Mutations at the interface of a nanobody and a DUF1127 protein

The starting design was a nanobody that lay against a largely helical face of its target, a DUF1127 domain-containing protein from Paracoccaceae, making contact mainly through CDR1, CDR2 and the neighbouring framework. All structures were computer models, and effects on binding were predicted from them rather than measured.

Target sequence: MRERLQSVFARWRSLKEIEALSERDLSDIGLSRAEVIDFVQMPVDSPRRLAAMAEIFGLTEAELRAEHEAYLDLLRNCGHCGARRACSETLAHADQARPADCGFCPNAAEYAARAALKAQAAR

Starting nanobody: QVQLVESGGGLVQPGRSLRLSCAASGYISSDNSAAWYRQAPGKQRELVASIWHGDYELYADSVKGRFTISRDNGKNTVYLQMNSLKPEDTAVYYCNVGRSEYWGQGTQVTVSS

Folding the sequences together gives this model.
Amino acid sequence: MRERLQSVFARWRSLKEIEALSERDLSDIGLSRAEVIDFVQMPVDSPRRLAAMAEIFGLTEAELRAEHEAYLDLLRNCGHCGARRACSETLAHADQARPADCGFCPNAAEYAARAALKAQAAR
Amino acid sequence: QVQLVESGGGLVQPGRSLRLSCAASGYISSDNSAAWYRQAPGKQRELVASIWHGDYELYADSVKGRFTISRDNGKNTVYLQMNSLKPEDTAVYYCNVGRSEYWGQGTQVTVSS
Repeated sequence: MRERLQSVFARWRSLKEIEALSERDLSDIGLSRAEVIDFVQMPVDSPRRLAAMAEIFGLTEAELRAEHEAYLDLLRNCGHCGARRACSETLAHADQARPADCGFCPNAAEYAARAALKAQAAR
Repeated sequence: QVQLVESGGGLVQPGRSLRLSCAASGYISSDNSAAWYRQAPGKQRELVASIWHGDYELYADSVKGRFTISRDNGKNTVYLQMNSLKPEDTAVYYCNVGRSEYWGQGTQVTVSS
């Protein structure tokens, strides 16, 4: 699933290509045609931004991807985010960024909750 | 802009229940995580429970099975139902919705035999 989703972002960038997908192609990806359209219309770097933002909170991409449906919802929030400039400015200085600086991010509270739980479990 | 008011705390005996409420003055989208944190004197603040999209609930291990988070988006309110309370649940409880940087005054929960 994860590799096939990344392949969708890398390969299917036009509505013509999406409309040409067979029912077997969609079944192999695990998405409806409408879901494929939604994801490929996102900025192509949305998964990278998601992972980089989560890392500011102390989460790894692998941890986020472990809960597949929740990951897709995080990605949807990131892909439809209206604060891409603020995100880019924060990520340009990610080594200095703190969770408190990330209030613009629609996923910030969820990252904070997951990071807090992770830290508590490691104690 | 958004103000959060926690209520429902109190002094109770072990084994009893309390229901905490967090009223928000601004719009709260279900796309935003809502959470309860707590801090006991001399301890680090810890996550108690969070809810996102109404489907993704997280709980600290120490409260699983005893506490339930819920939200009513029509009332801009987040709840924490706390059952089978123990002395170690004694803390100030804070809610956080959609933002990680703002904390209200909280509501004191004291569980004492």

Numbering ran sequentially along each chain, without an antibody scheme. The nanobody's S33, W52 and Y56 met an acidic patch that included target D73 and E110. Its framework L47 rested on target A113 and L117, while its E46 and Q44 reached target Q120 and R123.

Round 1 took this design as the baseline and changed N to Y at position 32, Y to M at position 56 and E to V at position 101. Y56 had hydrogen-bonded to target D73 and the E69 backbone, while N32 and E101 grazed target P106 and A100. Predicted binding was greatly reduced. No reliable pose emerged, possibly because methionine could not replace tyrosine's hydrogen bonds.

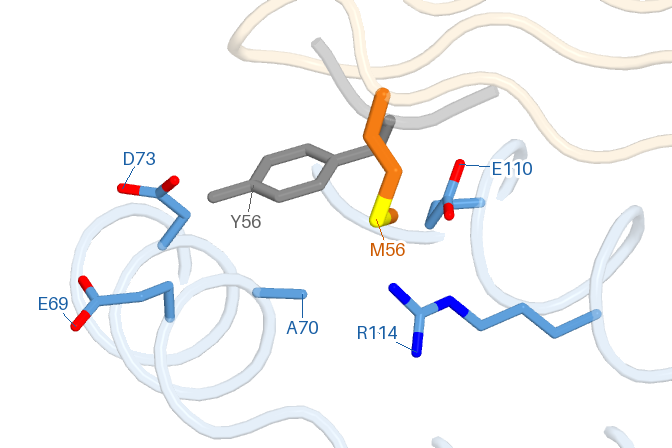
Y to M at position 56, overlaid on the baseline pose, with the old side chain gray, the new one orange and target residues, including E69 and D73, blue. In every panel, a dashed line is a polar contact in that particular model; some don't hold up in repeat predictions, and the text doesn't count them.

Round 2 tried D to N at position 31, W to Y at position 52 and G to N at position 98. W52 had rested against target D73, L74 and E110; the other two made only glancing contact. The mutations sharply reduced predicted binding. The pose became uncertain, perhaps because a smaller ring covered the patch poorly.

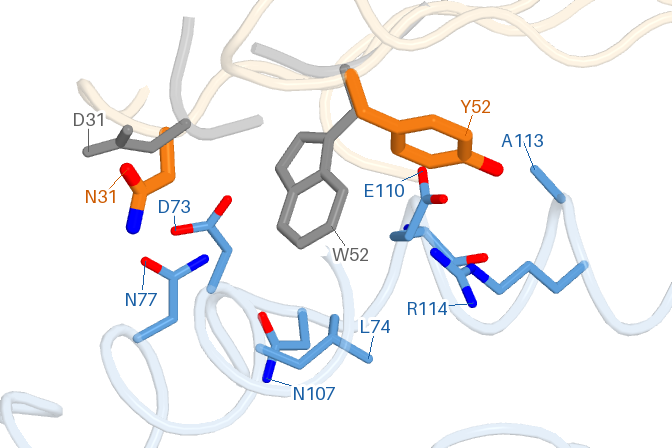
W to Y at position 52 and D to N at position 31, overlaid on the baseline pose near target L74, N77 and E110.

Round 3 paired S to N at position 33 with E to F at position 101. S33 had touched target A109 and hydrogen-bonded to E110, and E101 had brushed target A100. Predicted binding was much reduced, and no dependable complex was found. Asparagine may have been too large for serine's place against the helix.

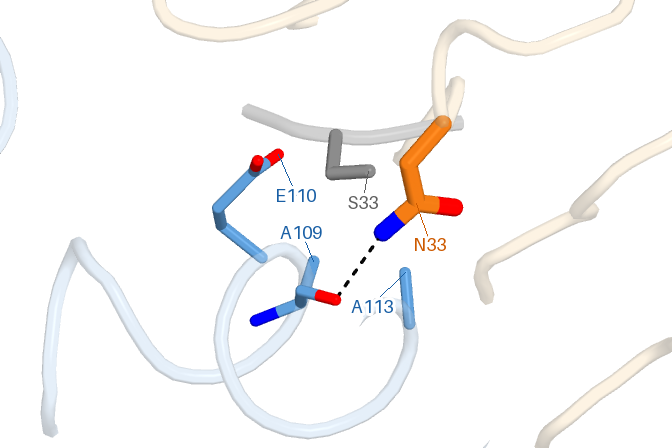
S to N at position 33, beside target A109 and E110.

In round 4, the mutations were D to F at position 31, W to G at position 52 and L to V at position 58. D31 had skimmed target N77 and P106, W52 had covered target D73, L74 and E110, and L58 had lain against target R114 and L117. A large reduction in predicted binding followed. The nanobody could not be placed reliably, plausibly because two packing side chains had shrunk.

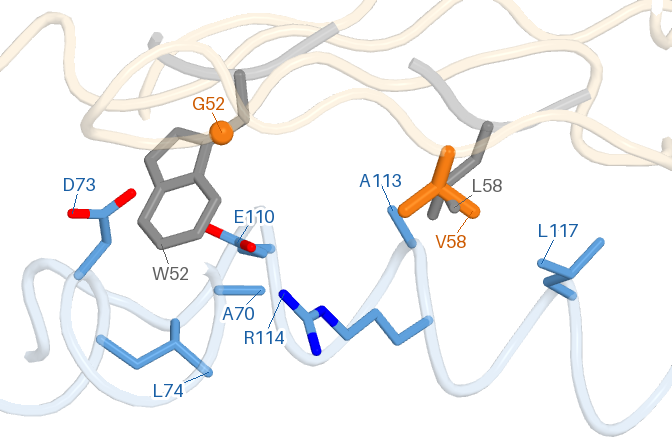
W to G at position 52 and L to V at position 58, with target L74, E110 and L117.

Round 5 changed Y to F at position 56, a hydrogen-bond partner of target E69 and D73, and L to R at position 58, which touched target R114 and L117. Predicted binding was strongly reduced, with no trustworthy pose. The missing hydroxyl or repulsion from target R114 could have been responsible.

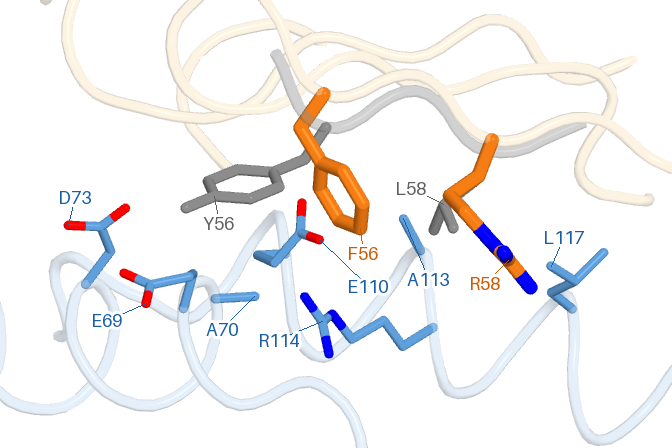
Y to F at position 56 and L to R at position 58, overlaid on the baseline pose near target D73 and R114.

Round 6 combined Y to F at position 56 with S to T at position 50, where serine had just reached target A113. This pair greatly reduced predicted binding and left the pose unresolved. The shared loss of the Y56 hydroxyl suggested that its hydrogen bonds mattered, although neither round isolated it.

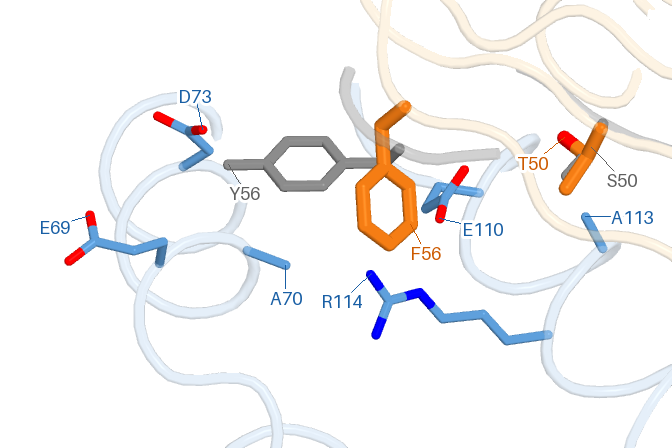
Y to F at position 56 and S to T at position 50, overlaid on the baseline pose near target D73 and A113.

Round 7 introduced D to N at position 31, S to A at position 33 and W to F at position 52. S33 and W52 had both contacted target E110, while D31 grazed target N77. Predicted binding was severely reduced. No convincing pose remained, and phenylalanine, like tyrosine, may have been too small to replace tryptophan.

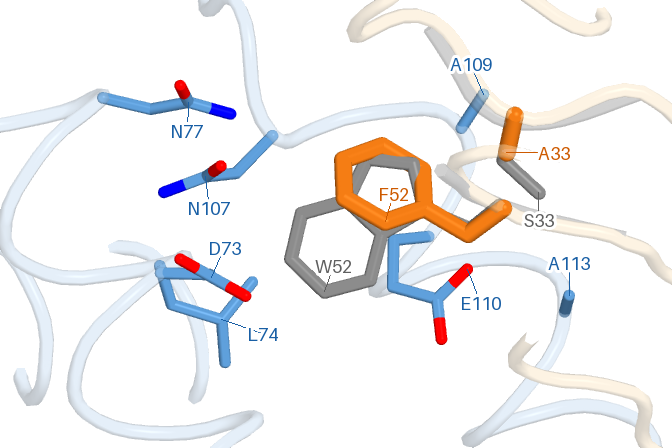
W to F at position 52 and S to A at position 33, overlaid on the baseline pose near target L74 and E110.

Round 8 changed N to Y at position 32, which skimmed target P106, and Y to R at position 56, which lay along target E69, A70 and D73. Predicted binding improved, and this variant became the baseline. R56 formed a salt bridge with target D73 and Y32 settled against target P106. The nanobody's R99 gained a hydrogen bond to the target G103 backbone, although contacts with target R114 and R123 were lost. Charge pairing and the fit of an aromatic ring against proline may both have helped.

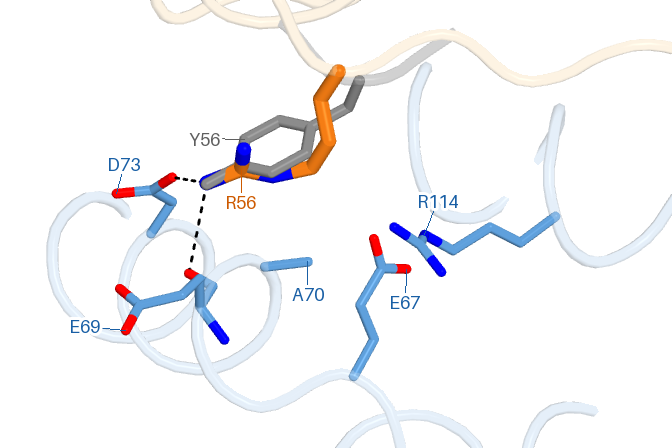
Y to R at position 56, with target A70 and D73.

Round 9 brought D to N at position 31, W to R at position 52 and H to R at position 53. In the baseline, the D31 backbone hydrogen-bonded to target N77, W52 covered target A70, D73, L74 and E110, and H53 touched target D73. The mutations improved predicted binding and were all carried forward. R52 made salt bridges to target E67 and E110, R53 paired with target D73 and hydrogen-bonded to N77, and N31 kept the backbone bond. Attraction to these acids apparently outweighed the nearness of target R76 and R114.

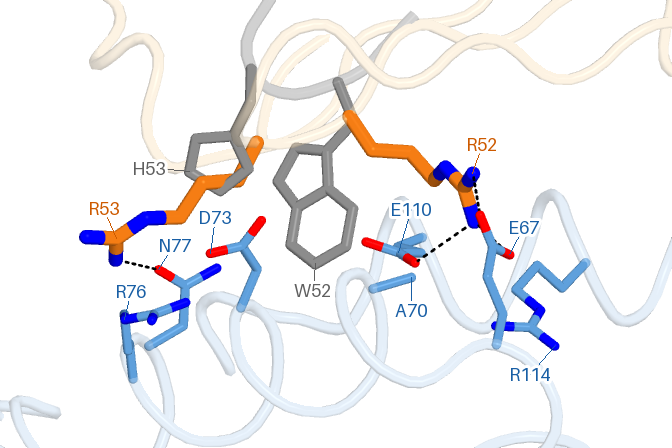
W to R at position 52 and H to R at position 53, among target E67, D73 and E110.

Round 10 tried Y to F at position 32, R to E at position 53 and R to G at position 99. The old residues had engaged target P106, D73 and G103, respectively. Predicted binding was reduced. E53 kept a hydrogen bond to target N77 but put negative charge beside D73, a likely penalty. F32 left the proline, and hydrogen bonds from nanobody positions 31, 33 and 99 disappeared.

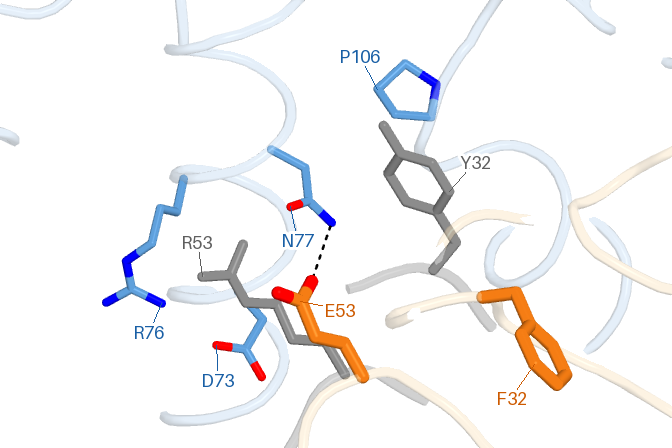
R to E at position 53 and Y to F at position 32, with target D73, N77 and P106.

Round 11 joined Y to F at position 32, the partner of target P106, with R to K at position 56, the partner of target D73. Despite the conserved charge, predicted binding was greatly reduced, and the pose was uncertain. Arginine's broad, hydrogen-bonding guanidinium group may have mattered, as may the tyrosine hydroxyl.

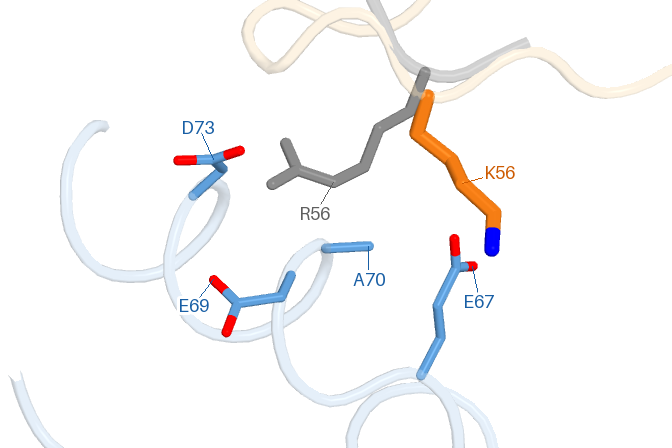
R to K at position 56, overlaid on the baseline pose near target E69 and D73.

Round 12 changed N to I at position 31, G to S at position 98 and S to A at position 100. The N31 backbone had bonded to target N77, while G98 and S100 lightly touched the target around A109 and A112. Predicted binding was markedly reduced. I31 made no lasting contact and S33 stopped packing against target E110, suggesting that CDR1 had been unsettled. The mutated CDR3 residues remained marginal.

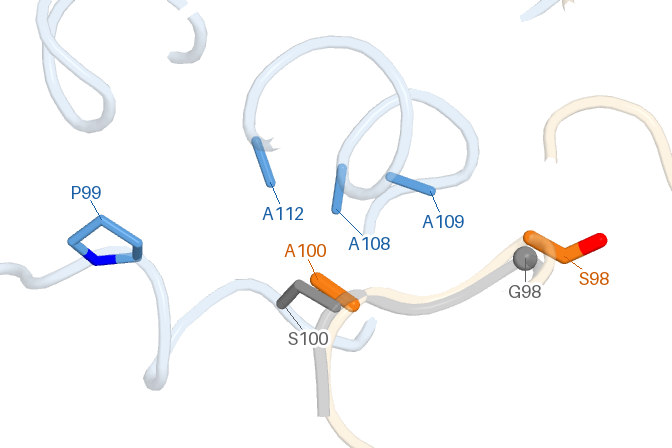
S to A at position 100 and G to S at position 98, near target A108 and A109.

Round 13 comprised Y to H at position 32, R to Y at position 52 and R to F at position 56. Y32 had rested on target P106, and the arginines had paired with target E67, E110 and D73. The result was a large reduction in predicted binding. No reliable pose was found, probably because neutral rings could not supply those salt bridges.

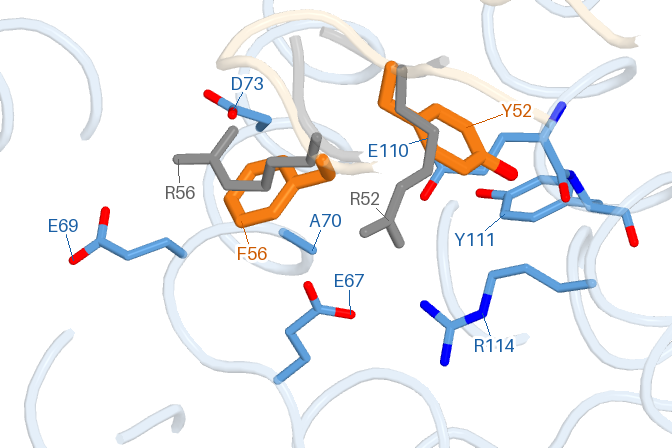
R to Y at position 52 and R to F at position 56, overlaid on the baseline pose near target E67, D73 and E110.

Round 14 tried S to A at position 33, R to G at position 99 and S to E at position 100. S33 and R99 had hydrogen-bonded to the target backbone at E110 and G103, and S100 had brushed target P99, A108 and A112. Predicted binding improved, giving a new baseline. A33 fitted against target A109 and E110, G99 scarcely met the target, and E100 had no stable partner. These contacts did not readily explain the gain.

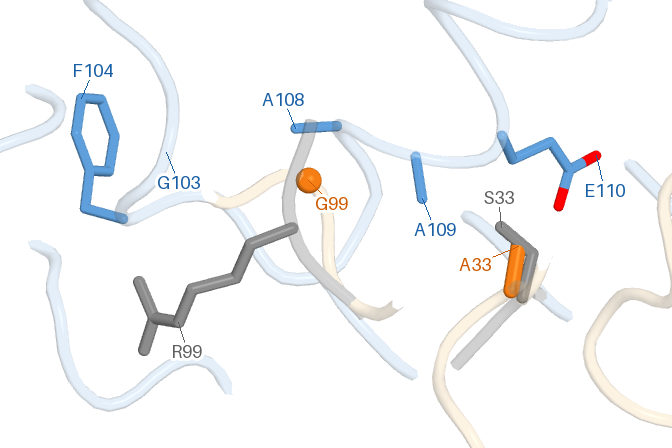
R to G at position 99 and S to A at position 33, with target G103, A109 and E110.

Round 15 changed A to R at position 33, which sat against target A109 and E110, and E to R at position 100, which lacked a regular contact. Predicted binding was sharply reduced, leaving no credible pose. As with asparagine, bulk at position 33 may have crowded the helix.

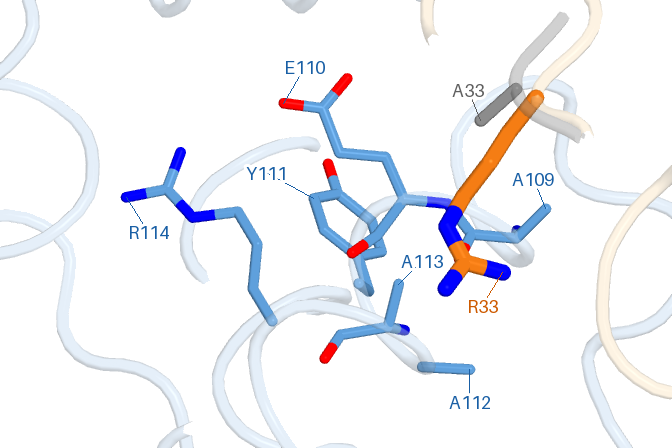
A to R at position 33, overlaid on the baseline pose near target A109 and E110.

Round 16 paired N to Y at position 31 with R to L at position 53. Both old residues had hydrogen-bonded to target N77, and R53 had also bridged to target D73. The pair reduced predicted binding. Y31 added packing against target N77, and L53 touched target D73 and L74 and bonded through its backbone to E110. These gains seemingly did not offset the lost salt bridge and the separation of Y32 from target P106.

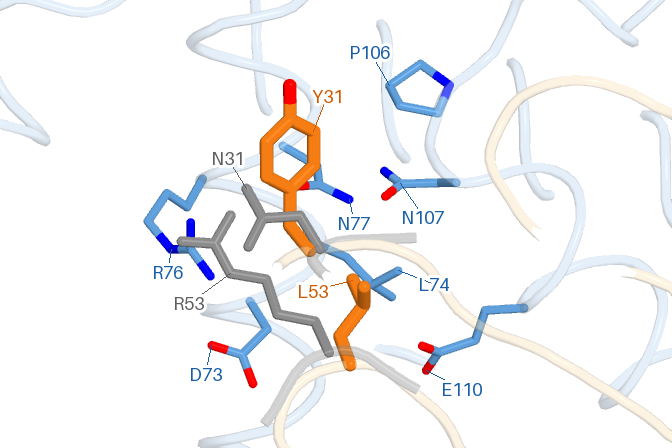
R to L at position 53 and N to Y at position 31, with target D73, L74 and N77.

Round 17 introduced R to E at position 53, L to V at position 58 and G to S at position 99. R53 had paired with target D73, L58 had leaned on target R114 and L117, and G99 had grazed target G103. Predicted binding was much reduced. The pose was unresolved, with repulsion from D73 and poorer packing by valine both plausible causes.

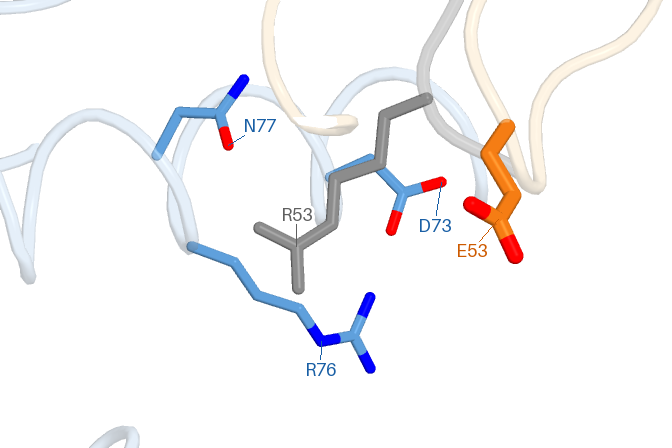
R to E at position 53, overlaid on the baseline pose near target D73, R76 and N77.

Round 18 changed Y to F at position 32, G to I at position 98 and E to Y at position 100. Of these, only Y32 had made firm contact, with target P106. Predicted binding was strongly reduced. F32 lost that contact, R53 lost its salt bridge to target D73, and I98 and Y100 merely skimmed the surface. Their bulk may have shifted the nanobody.

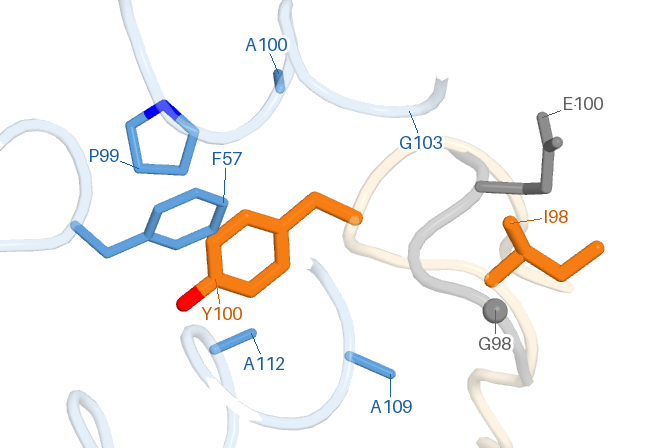
G to I at position 98 and E to Y at position 100, near target P99, A100 and G103.

Round 19 combined Y to D at position 32, R to N at position 56 and E to N at position 101, whose partners had included target P106, D73 and A100, respectively. These mutations greatly reduced predicted binding. N56 offered target D73 only a hydrogen bond, D32 and N101 made faint contact, and R52 lost its bridge to target E67. Weaker charge pairing and packing probably both contributed.

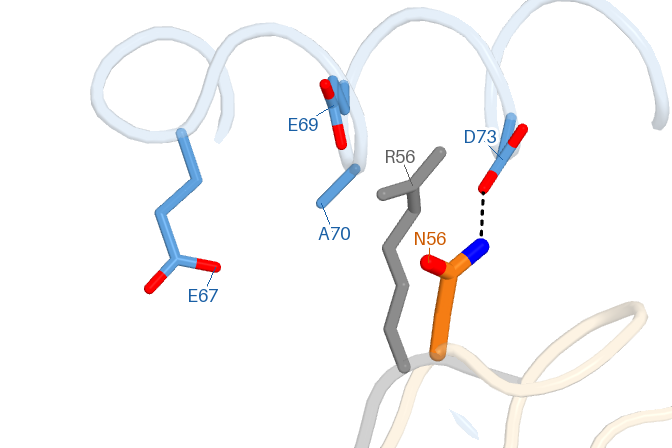
R to N at position 56, with target E67 and D73.

The best design came from round 14 and included the mutations of rounds 8 and 9. Its interface was modelled with confidence, and its predicted binding was greatly improved over the start.

Final nanobody: QVQLVESGGGLVQPGRSLRLSCAASGYISSNYAAAWYRQAPGKQRELVASIRRGDRELYADSVKGRFTISRDNGKNTVYLQMNSLKPEDTAVYYCNVGGEEYWGQGTQVTVSS

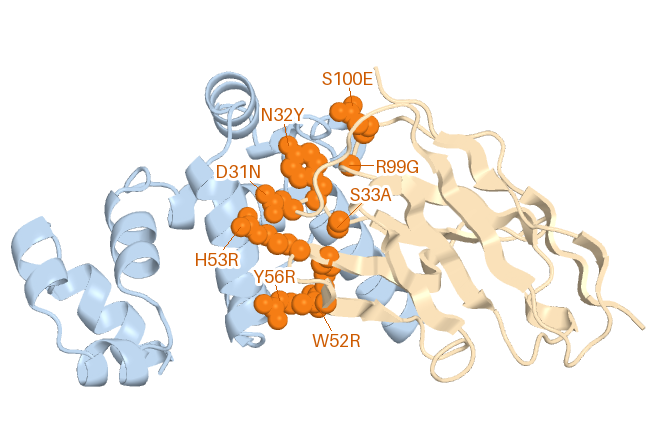
The final complex, with the target pale blue, the nanobody pale orange and side chains that differ from the start as orange spheres.

Because mutations always came in groups, preferences at single positions remained inferences. The predictions favored arginines at nanobody positions 52, 53 and 56, facing target E67, D73 and E110. Around them, they favored tyrosine at position 32 against target P106, a small residue at position 33 against target A109 and E110, and a backbone hydrogen bond from position 31 to target N77. Leucines at positions 47 and 58 supplied packing around target L117, although the former was never varied. The predictions disfavored variants that replaced the three arginines, even with lysine at position 56, or that put an acid at position 53, enlarged position 33 or 98, or gave up Y32 or L58.